The target is a pyridoxamine 5'-phosphate oxidase N-terminal domain-containing protein from Actinomycetes.

Target sequence: MTPTTEFLFRPEDATPMSTDEADLMPWPAAAEQFAAAPKYWLATGRADGRPHVMPVLGVWLGATLAISCRPGSVKGRNLLRDGAGGGGHCVVTAATDLGDLVLEGTARHVTGLARQDAVAAAFAATYDWRFALRDGRIFDDSLPGSPEYAFFEITLAKAFGYGPDGLTATRWRF

Starting minibinder sequence: SYPAVRAVAERVGVDLDELIEALRHIYRFLSGREPTPDQVDALFETLLRIYGRPDPAIAVLLVYAMVEEIRDDEQ

Predicted complex (target, then binder):
Amino acid sequence: MTPTTEFLFRPEDATPMSTDEADLMPWPAAAEQFAAAPKYWLATGRADGRPHVMPVLGVWLGATLAISCRPGSVKGRNLLRDGAGGGGHCVVTAATDLGDLVLEGTARHVTGLARQDAVAAAFAATYDWRFALRDGRIFDDSLPGSPEYAFFEITLAKAFGYGPDGLTATRWRF
Amino acid sequence: SYPAVRAVAERVGVDLDELIEALRHIYRFLSGREPTPDQVDALFETLLRIYGRPDPAIAVLLVYAMVEEIRDDEQ
């Protein structure tokens, strides 16, 4: 899916920012940089509205970013609570050589067996992080106690890219 | 003892005893048992494989982040 790409700021609001369309970051380049990031920061909302931010690993399945966490963790509880209400709103950020990247999206709990297989395969391929899948439940047998995990898939709504010189800002709308 | 932990703590520049205690905390949380030094080192080697492939400093960051998340869970 190819998003609409535009300047973050209108030309009349953009001083001192660039208004040269050649300076816009194309989504394929941004997506490549996002996929190559060594870690991400995930922001979720607590029940009382206070933000929670944690470093996470993530894997790309086409146009979605998947993360793994213990369902009892703060971020797991935040996403499960909000997802049950129809919105698992979250933000994911990464620093890259092309700049700072921000994804706004909605997380869905991955419960389908085939989709769990796909996410697990991506974690194995990207990080050598191998999950054991047992009847819709997910475990890491390489860790003490074989802890249980949950997968969440984040569908993008918007993304922002801020160039390293501070003069270029790109918005992507999906 | 703690050969992997010691090597990374020196390379990254973090306190060895603090990293060991963080790993022991994680081990106790996950398993309910007190780890031996070999079990601590083996846990860290696993976390290095998953988290530290581009940079072992990321694995150290994630170890400390896991401890903070565990402390929130224990409240």
């Amino acid at each position: 899916m190819t998003p609409t790409t535009e300047f973050l700021f209108r030309p009349e609001d953009a001083t001192p920012m660039s208004t040269d369309e050649a300076d816009l970051m194309p989504w394929p380049a941004a997506a490549e940089q996002f996929a190559a990031a060594p870690k991400y920061w995930l922001a979720t909302g607590r029940a009382d509205g206070r933000p929670h931010v944690m470093p996470v690993l993530g894997v790309w399945l086409g146009a979605t970013l998947a993360i793994s966490c213990r369902p009892g963790s703060v971020k797991g509880r935040n996403l499960l609570r909000d997802g049950a209400g129809g919105g698992g709103h979250c933000v994911v950020t990464a620093a890259t050589d092309l700049g700072d990247l921000v994804l706004e999206g909605t997380a869905r709990h991955v419960t389908g067996l085939a989709r769990q297989d796909a996410v697990a395969a991506a974690f194995a391929a990207t990080y050598d992080w191998r999950f054991a899948l047992r009847d819709g439940r997910i475990f890491d047998d390489s860790l003490p106690g074989s802890p249980e995990y949950a997968f969440f898939e984040i569908t993008l709504a918007k993304a922002f890219g801020y160039g390293p010189d501070g003069l270029t800002a790109t918005r992507w709308r999906f | 003892s703690y050969p992997a932990v010691r090597a990374v703590a020196e390379r990254v520049g973090v306190d060895l005893d603090e990293l060991i205690e963080a790993l022991r905390h994680i081990y106790r949380f996950l398993s309910g048992r007190e780890p031996t030094p070999d079990q601590v080192d083996a846990l860290f080697e696993t976390l290095l494989r998953i988290y530290g492939r581009p940079d072992p400093a990321i694995a150290v960051l994630l170890v400390y982040a896991m401890v903070e998340e565990i402390r929130d869970d224990e409240q």

All structures and binding outcomes described here were computed rather than measured.

## Design 1: A65I

A65, on helix 4 of the binder, rested against target P55 and was mutated to isoleucine. Predicted affinity decreased sharply, and the starting sequence remained the reference. I65 reached target M54 as well as P55, but two other residues on the helix lost contacts: I58 with target K39, and D72 with target V74. The branched side chain probably needed more room than this spot offered and unsettled the helix.

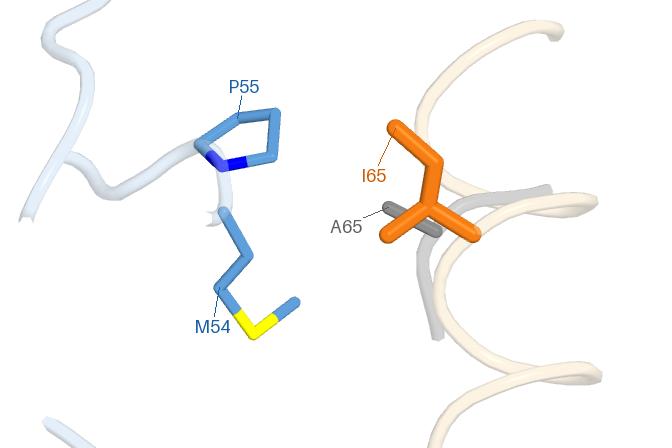
A65I beside target M54 and P55, with the old side chain in gray, the new one in orange and target residues in blue. Each close-up shows one of several predicted models, with close polar atoms joined by dashes; a bond that most other predictions lack is treated as absent in the text.

## Design 2: R53Y

Tyrosine replaced R53, a binder loop residue that lay against target Y127 and hydrogen-bonded to the backbone of T126. Computed binding was essentially unchanged, and the mutation was not kept. Y53 found no stable partner on the target, which suggests that the arginine's contacts had been contributing little.

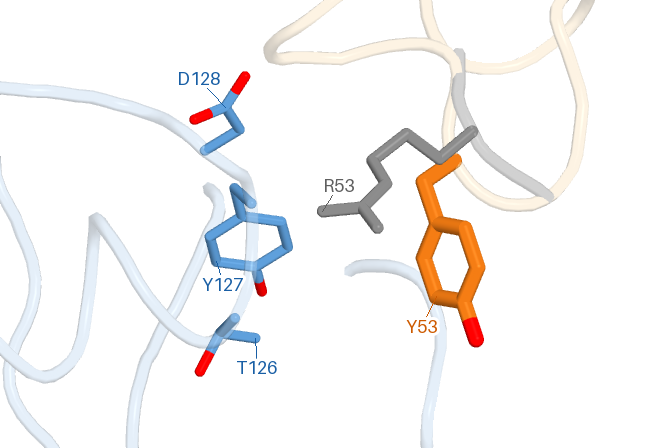
R53Y with target T126, Y127 and D128.

## Design 3: S31T and A65L

S31 on binder helix 2, which touched target P144, became threonine, while A65, over target P55, became leucine. This design was predicted to bind more weakly than the reference. Both new residues kept their proline partners, but the two helix 4 contacts lost with A65I disappeared again, as did that between binder R53 and target Y127. Crowding at position 65 is the likely cause, although a cost from S31T cannot be excluded.

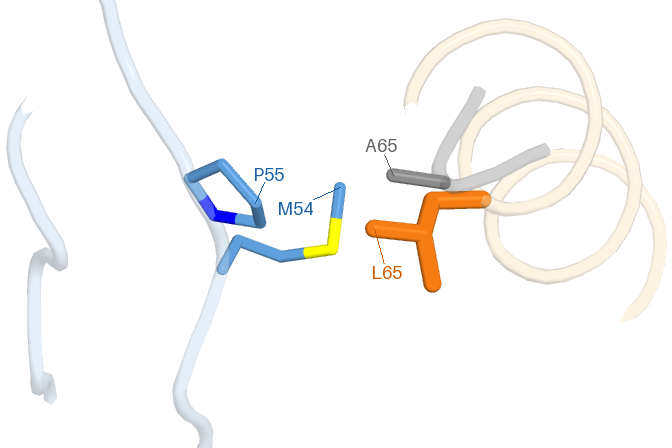
A65L next to target M54 and P55.

## Design 4: L61M

On binder helix 4, L61 sat against target K39 and W41. With methionine in its place, the modelled interaction was about as strong as before, and the reference stood. M61 preserved both contacts and added target P55. One flexible hydrophobic side chain apparently served as well as the other, and the extra reach brought no evident benefit.

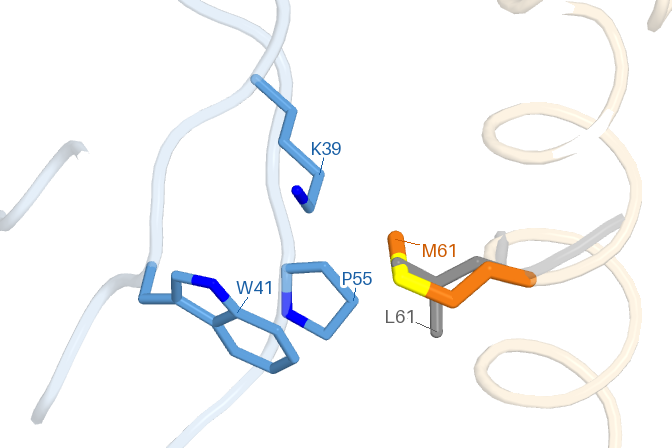
L61M among target K39, W41 and P55.

## Design 5: I50L

I50, on binder helix 3, leaned on target W129 and was exchanged for its isomer, leucine. Computed binding went down steeply. L50 still touched W129, but the following binder loop lost its hold: R53 on target T126 and Y127, and P54 on target P38. Moving the side-chain branch outward by one carbon may have changed how the end of the helix settled against the tryptophan. Similar hydrophobicity does not guarantee a similar fit.

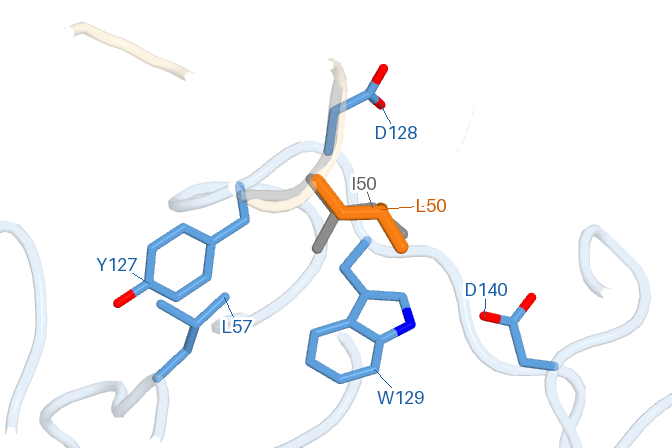
I50L with target W129 and nearby L57, Y127, D128 and D140.

## Design 6: L43F and R49K

Two residues changed on binder helix 3. L43, in contact with target P144, became phenylalanine. R49, which lay along target D128 and formed both a salt bridge and a backbone hydrogen bond with it, became lysine. Predicted affinity stayed about level, and neither mutation was carried forward.

F43 touched target L143 as well as P144, whereas K49 retained only the salt bridge. Elsewhere, binder A65 gained target M54 and binder R53 lost its hydrogen bond. Both mutations may have been neutral, or a gain may have offset a loss.

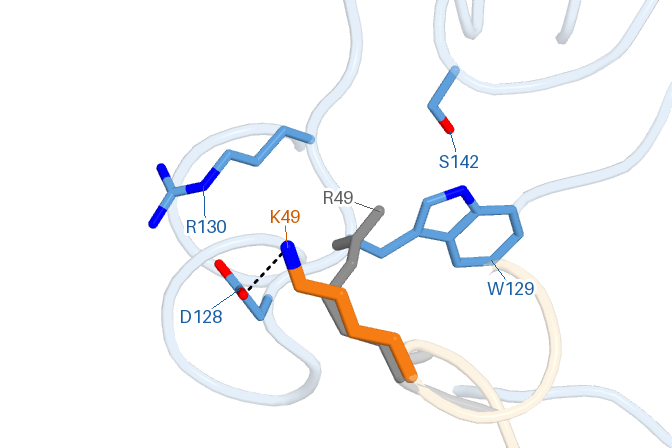
R49K near target D128, W129, R130 and S142.

## Design 7: R53V

Binder R53, the loop contact to target T126 and Y127, was shortened to valine. This made no appreciable difference to computed binding, so the reference kept its arginine. Like tyrosine, valine had no lasting contact with the target. An exposed hydrogen bond competes with water, which may be why this one was so cheap to lose.

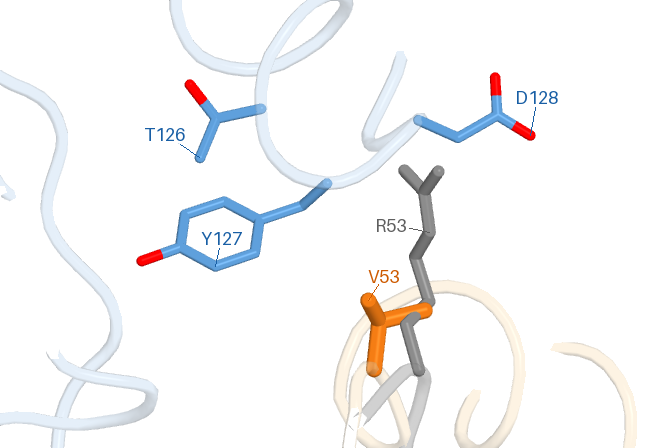
R53V alongside target T126, Y127 and D128.

## Design 8: E69V

E69 on binder helix 4 formed a salt bridge with target K75 and lay against M54 and S73. When it was mutated to valine, the modelled interaction got much weaker. The binder could not be placed reliably, so no new contacts can be described. Loss of the charge pair is a plausible cause, perhaps compounded by valine's poor suitability for a helix.

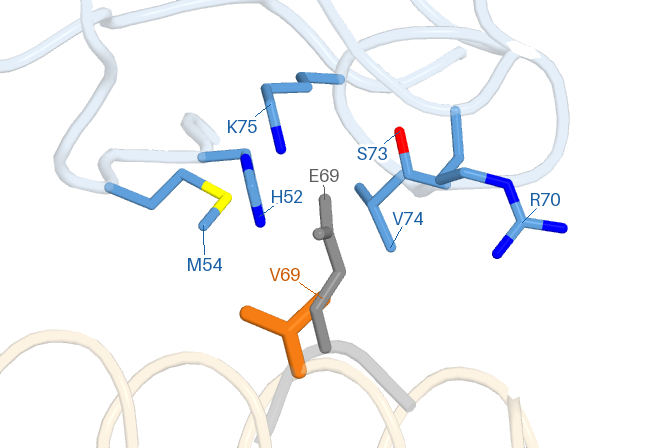
E69V with target residues including M54, S73 and K75.

## Design 9: I50H and E69Y

Histidine replaced binder I50, the neighbour of target W129, and tyrosine replaced binder E69, the partner of target M54, S73 and K75. The pair was expected to reduce affinity greatly. H50 stayed on W129, while Y69 met target H52 and M54 and hydrogen-bonded to the backbone of target V53. The K75 salt bridge was gone, binder D73 lost its bridge to target R70, and binder D72 left target V74. The new contacts apparently could not cover these losses, though either mutation could have done much of the damage.

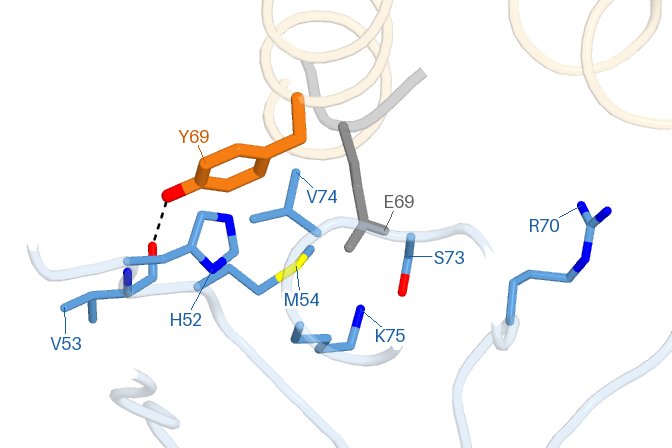
E69Y with target residues including H52, V53, M54 and K75.

## Design 10: E69A

Binder E69 was cut back to alanine, removing the side chain that had met target M54, S73 and K75. Predicted affinity decreased. A69 only grazed M54, and binder R53 slipped off target Y127. Because alanine suits a helix and is unlikely to clash, this is the cleanest indication that the glutamate's charge and reach mattered. The larger drop with valine probably included an additional penalty for shape.

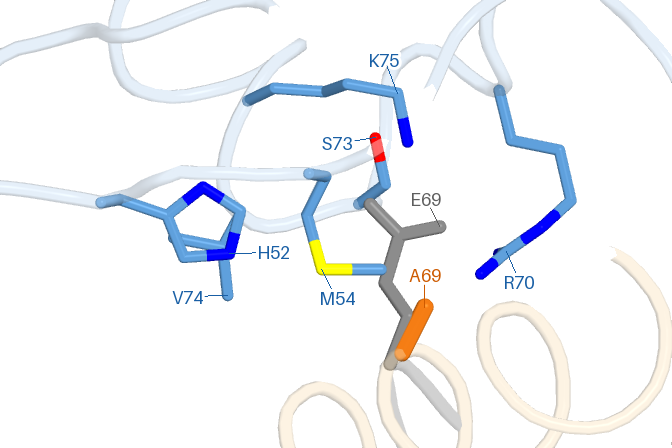
E69A shown with target M54, S73, K75 and their neighbours.

## Design 11: T46V

T46 on binder helix 3 touched target L143, and mutation to valine exchanged its hydroxyl for a methyl group. The design was predicted to bind about as tightly as the reference and was not adopted. V46 made the same contact, suggesting that the hydroxyl had no special role.

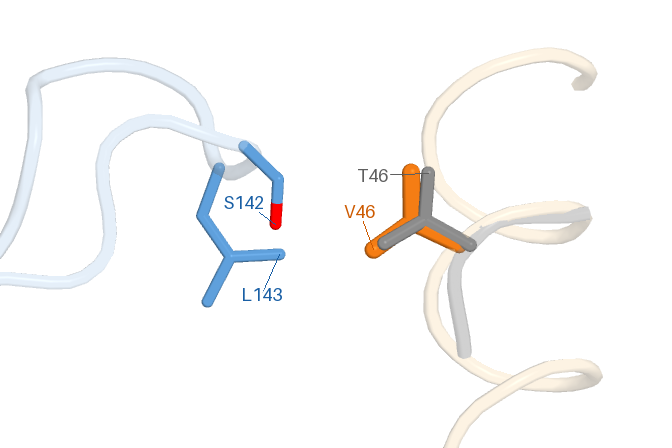
T46V beside target S142 and L143.

## Design 12: Y27W and L61Y

Y27 on binder helix 2, resting on target P144, became tryptophan, and L61, against target K39 and W41, became tyrosine. Computed binding went down. Both rings kept the earlier partners, and Y61 added target P55, but binder L43 lost P144 and binder R53 lost its hydrogen bond to target T126. The added bulk may have displaced other parts of the binder, though the two mutations cannot be judged separately.

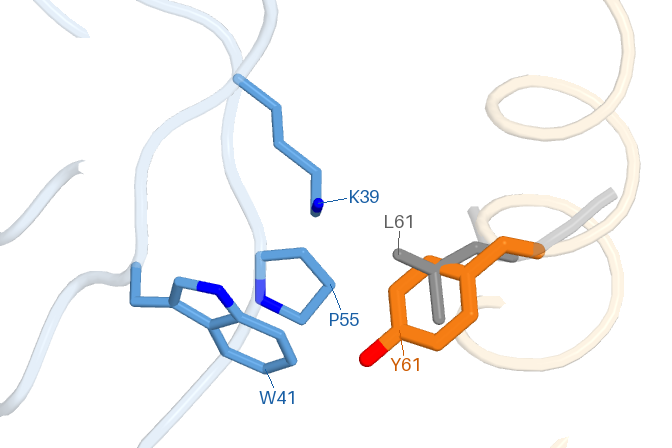
L61Y with target K39, W41 and P55.

## Design 13: R53F

Phenylalanine took the place of binder R53, which had contacted target T126 and Y127. The modelled interaction held steady, as did the reference. F53 made no persistent target contact. With tyrosine, valine and phenylalanine all giving the same result, this loop side chain appeared dispensable.

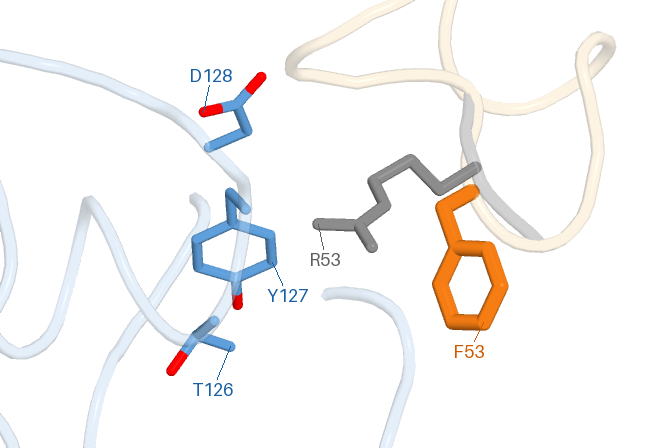
R53F near target T126, Y127 and D128.

## Design 14: Y27I

Binder Y27, one of the residues gathered around target P144, was mutated to isoleucine. The change was expected to reduce affinity. I27 still touched the proline, but binder L43 no longer did, just as in the design containing Y27W. Aromatic rings often stack well on proline, and tyrosine may have been the size that let L43 share it.

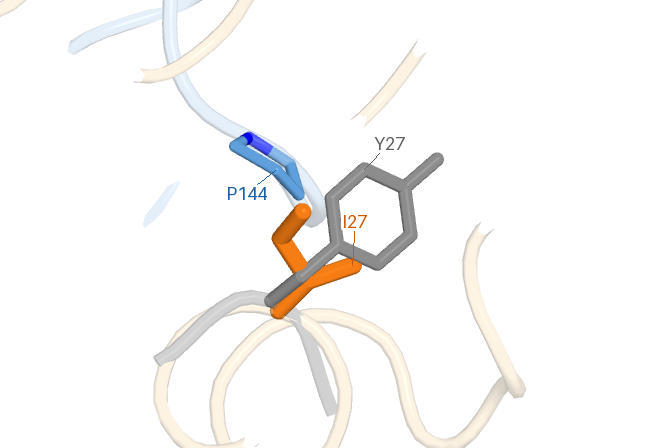
Y27I next to target P144.

## Design 15: I50A and D73H

Binder I50, on target W129, was trimmed to alanine. D73 on binder helix 4, which formed salt bridges with target R70 and R77, became histidine. Together they made the modelled interaction weaker. A50 remained in contact with W129, while H73 merely brushed target G72 and R77. Binder R53 also lost target Y127, and binder E69 lost target S73. Both the smaller hydrophobic side chain and the missing negative charge could have contributed.

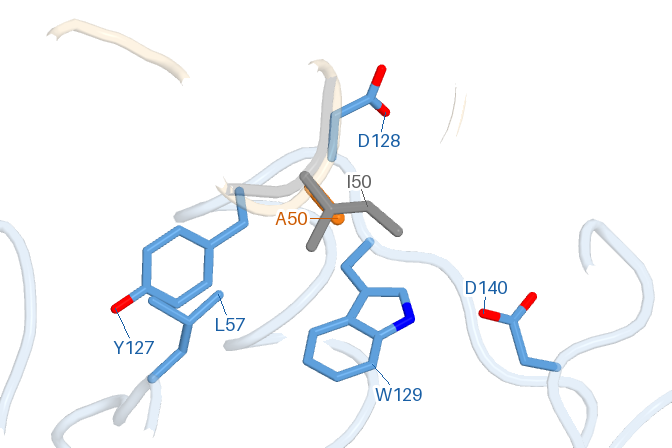
I50A with target W129 and surrounding L57, Y127, D128 and D140.

## Design 16: H25R and D73E

H25 on binder helix 2, which had no regular target contact, became arginine. Binder D73, paired with target R70 and R77, was lengthened to glutamate. Predicted affinity increased, and this design became the reference, with both mutations carried forward.

E73 kept the R70 salt bridge, gave up R77 and settled against target S73. R25 still had no stable partner, while binder R53 lost target Y127 and binder D72 lost target V74. The contacts do not readily explain the gain. The longer acid may have met R70 at a better angle, or R25 may have acted indirectly, perhaps by stabilizing its helix.

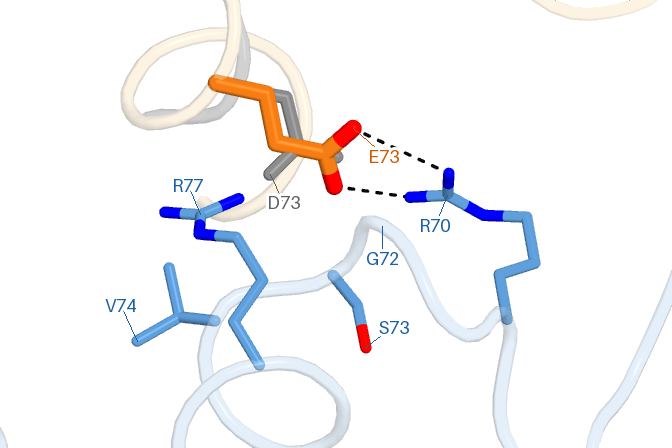
Binder D73E with target R70, G72, S73, V74 and R77.

## Design 17: Y51L and E73Y

In the new reference, Y51 on binder helix 3 touched target L57, and binder E73 engaged target R70 and S73. They were changed to leucine and tyrosine, respectively, and the result was predicted to bind more weakly. L51 kept L57, and Y73 lay against target G72 and S73 without a salt bridge. Binder D72 regained target V74, but binder F29 lost target R70 and binder L61 lost target W41. As with D73H, removing an acid near the target's arginines was a plausible cost, although a second mutation again clouded the comparison.

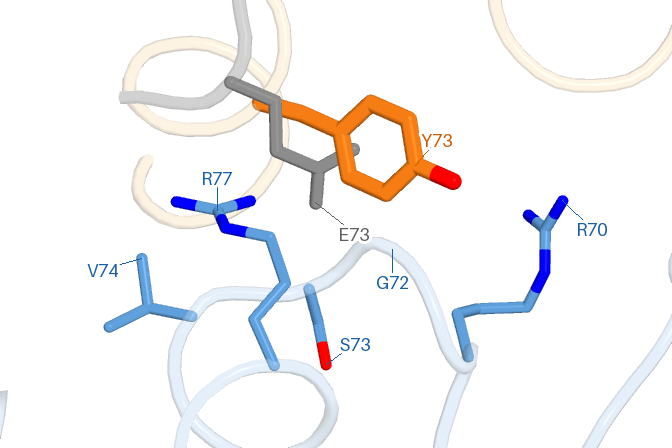
Binder E73Y beside target R70, G72, S73, V74 and R77.

## Design 18: L62F

L62 on binder helix 4 lay against target P55 and L57 and was mutated to phenylalanine. Computed binding went up relative to design 16, making this the new reference. F62 held both contacts and extended to target K39 and V56. The broad ring probably covered nonpolar surface that leucine had left partly open.

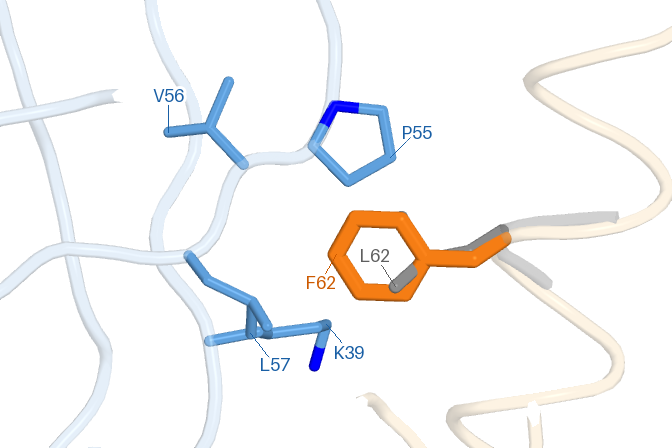
L62F among target K39, P55, V56 and L57.

## What this target wants from a binder

The best design overall was design 18, which carried H25R, D73E and L62F and was predicted to bind much more tightly than the start.

Final sequence: SYPAVRAVAERVGVDLDELIEALRRIYRFLSGREPTPDQVDALFETLLRIYGRPDPAIAVLFVYAMVEEIRDEEQ

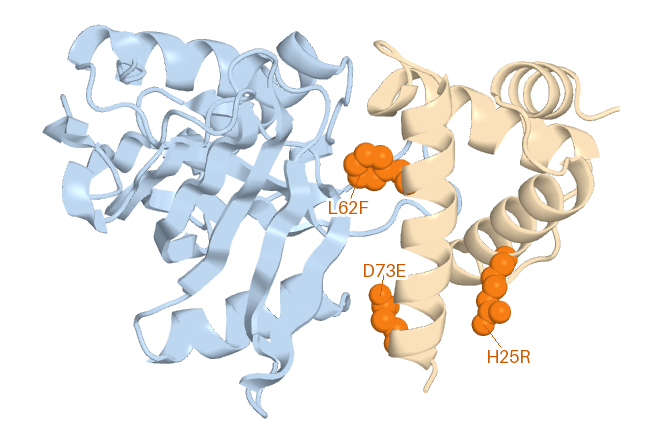
The final complex, with the target in pale blue, the binder in pale orange and side chains that differ from the start as orange spheres.

Along binder helix 4, the predictions favored phenylalanine at 62, spread over target P55, V56 and L57, and a small alanine at 65. Either leucine or methionine served at 61, against target K39 and W41. Toward the end of that helix they favored acids: E69 facing target K75, and E73 facing target R70, although the gain with E73 was seen only together with R25.

On binder helices 2 and 3, the preferred residues were isoleucine at 50, against target W129, and tyrosine at 27, which joined L30, S31 and L43 around target P144. Binder position 53 tolerated varied side chains, and T46V and the L43F/R49K pair made little difference.

The predictions argued against enlarging binder position 65, removing the acid at 69 and probably at 73, and treating leucine as equivalent to isoleucine at 50. Extra contacts at a mutated residue were a poor guide on their own, since several designs gained them while losing contacts elsewhere and falling in predicted affinity.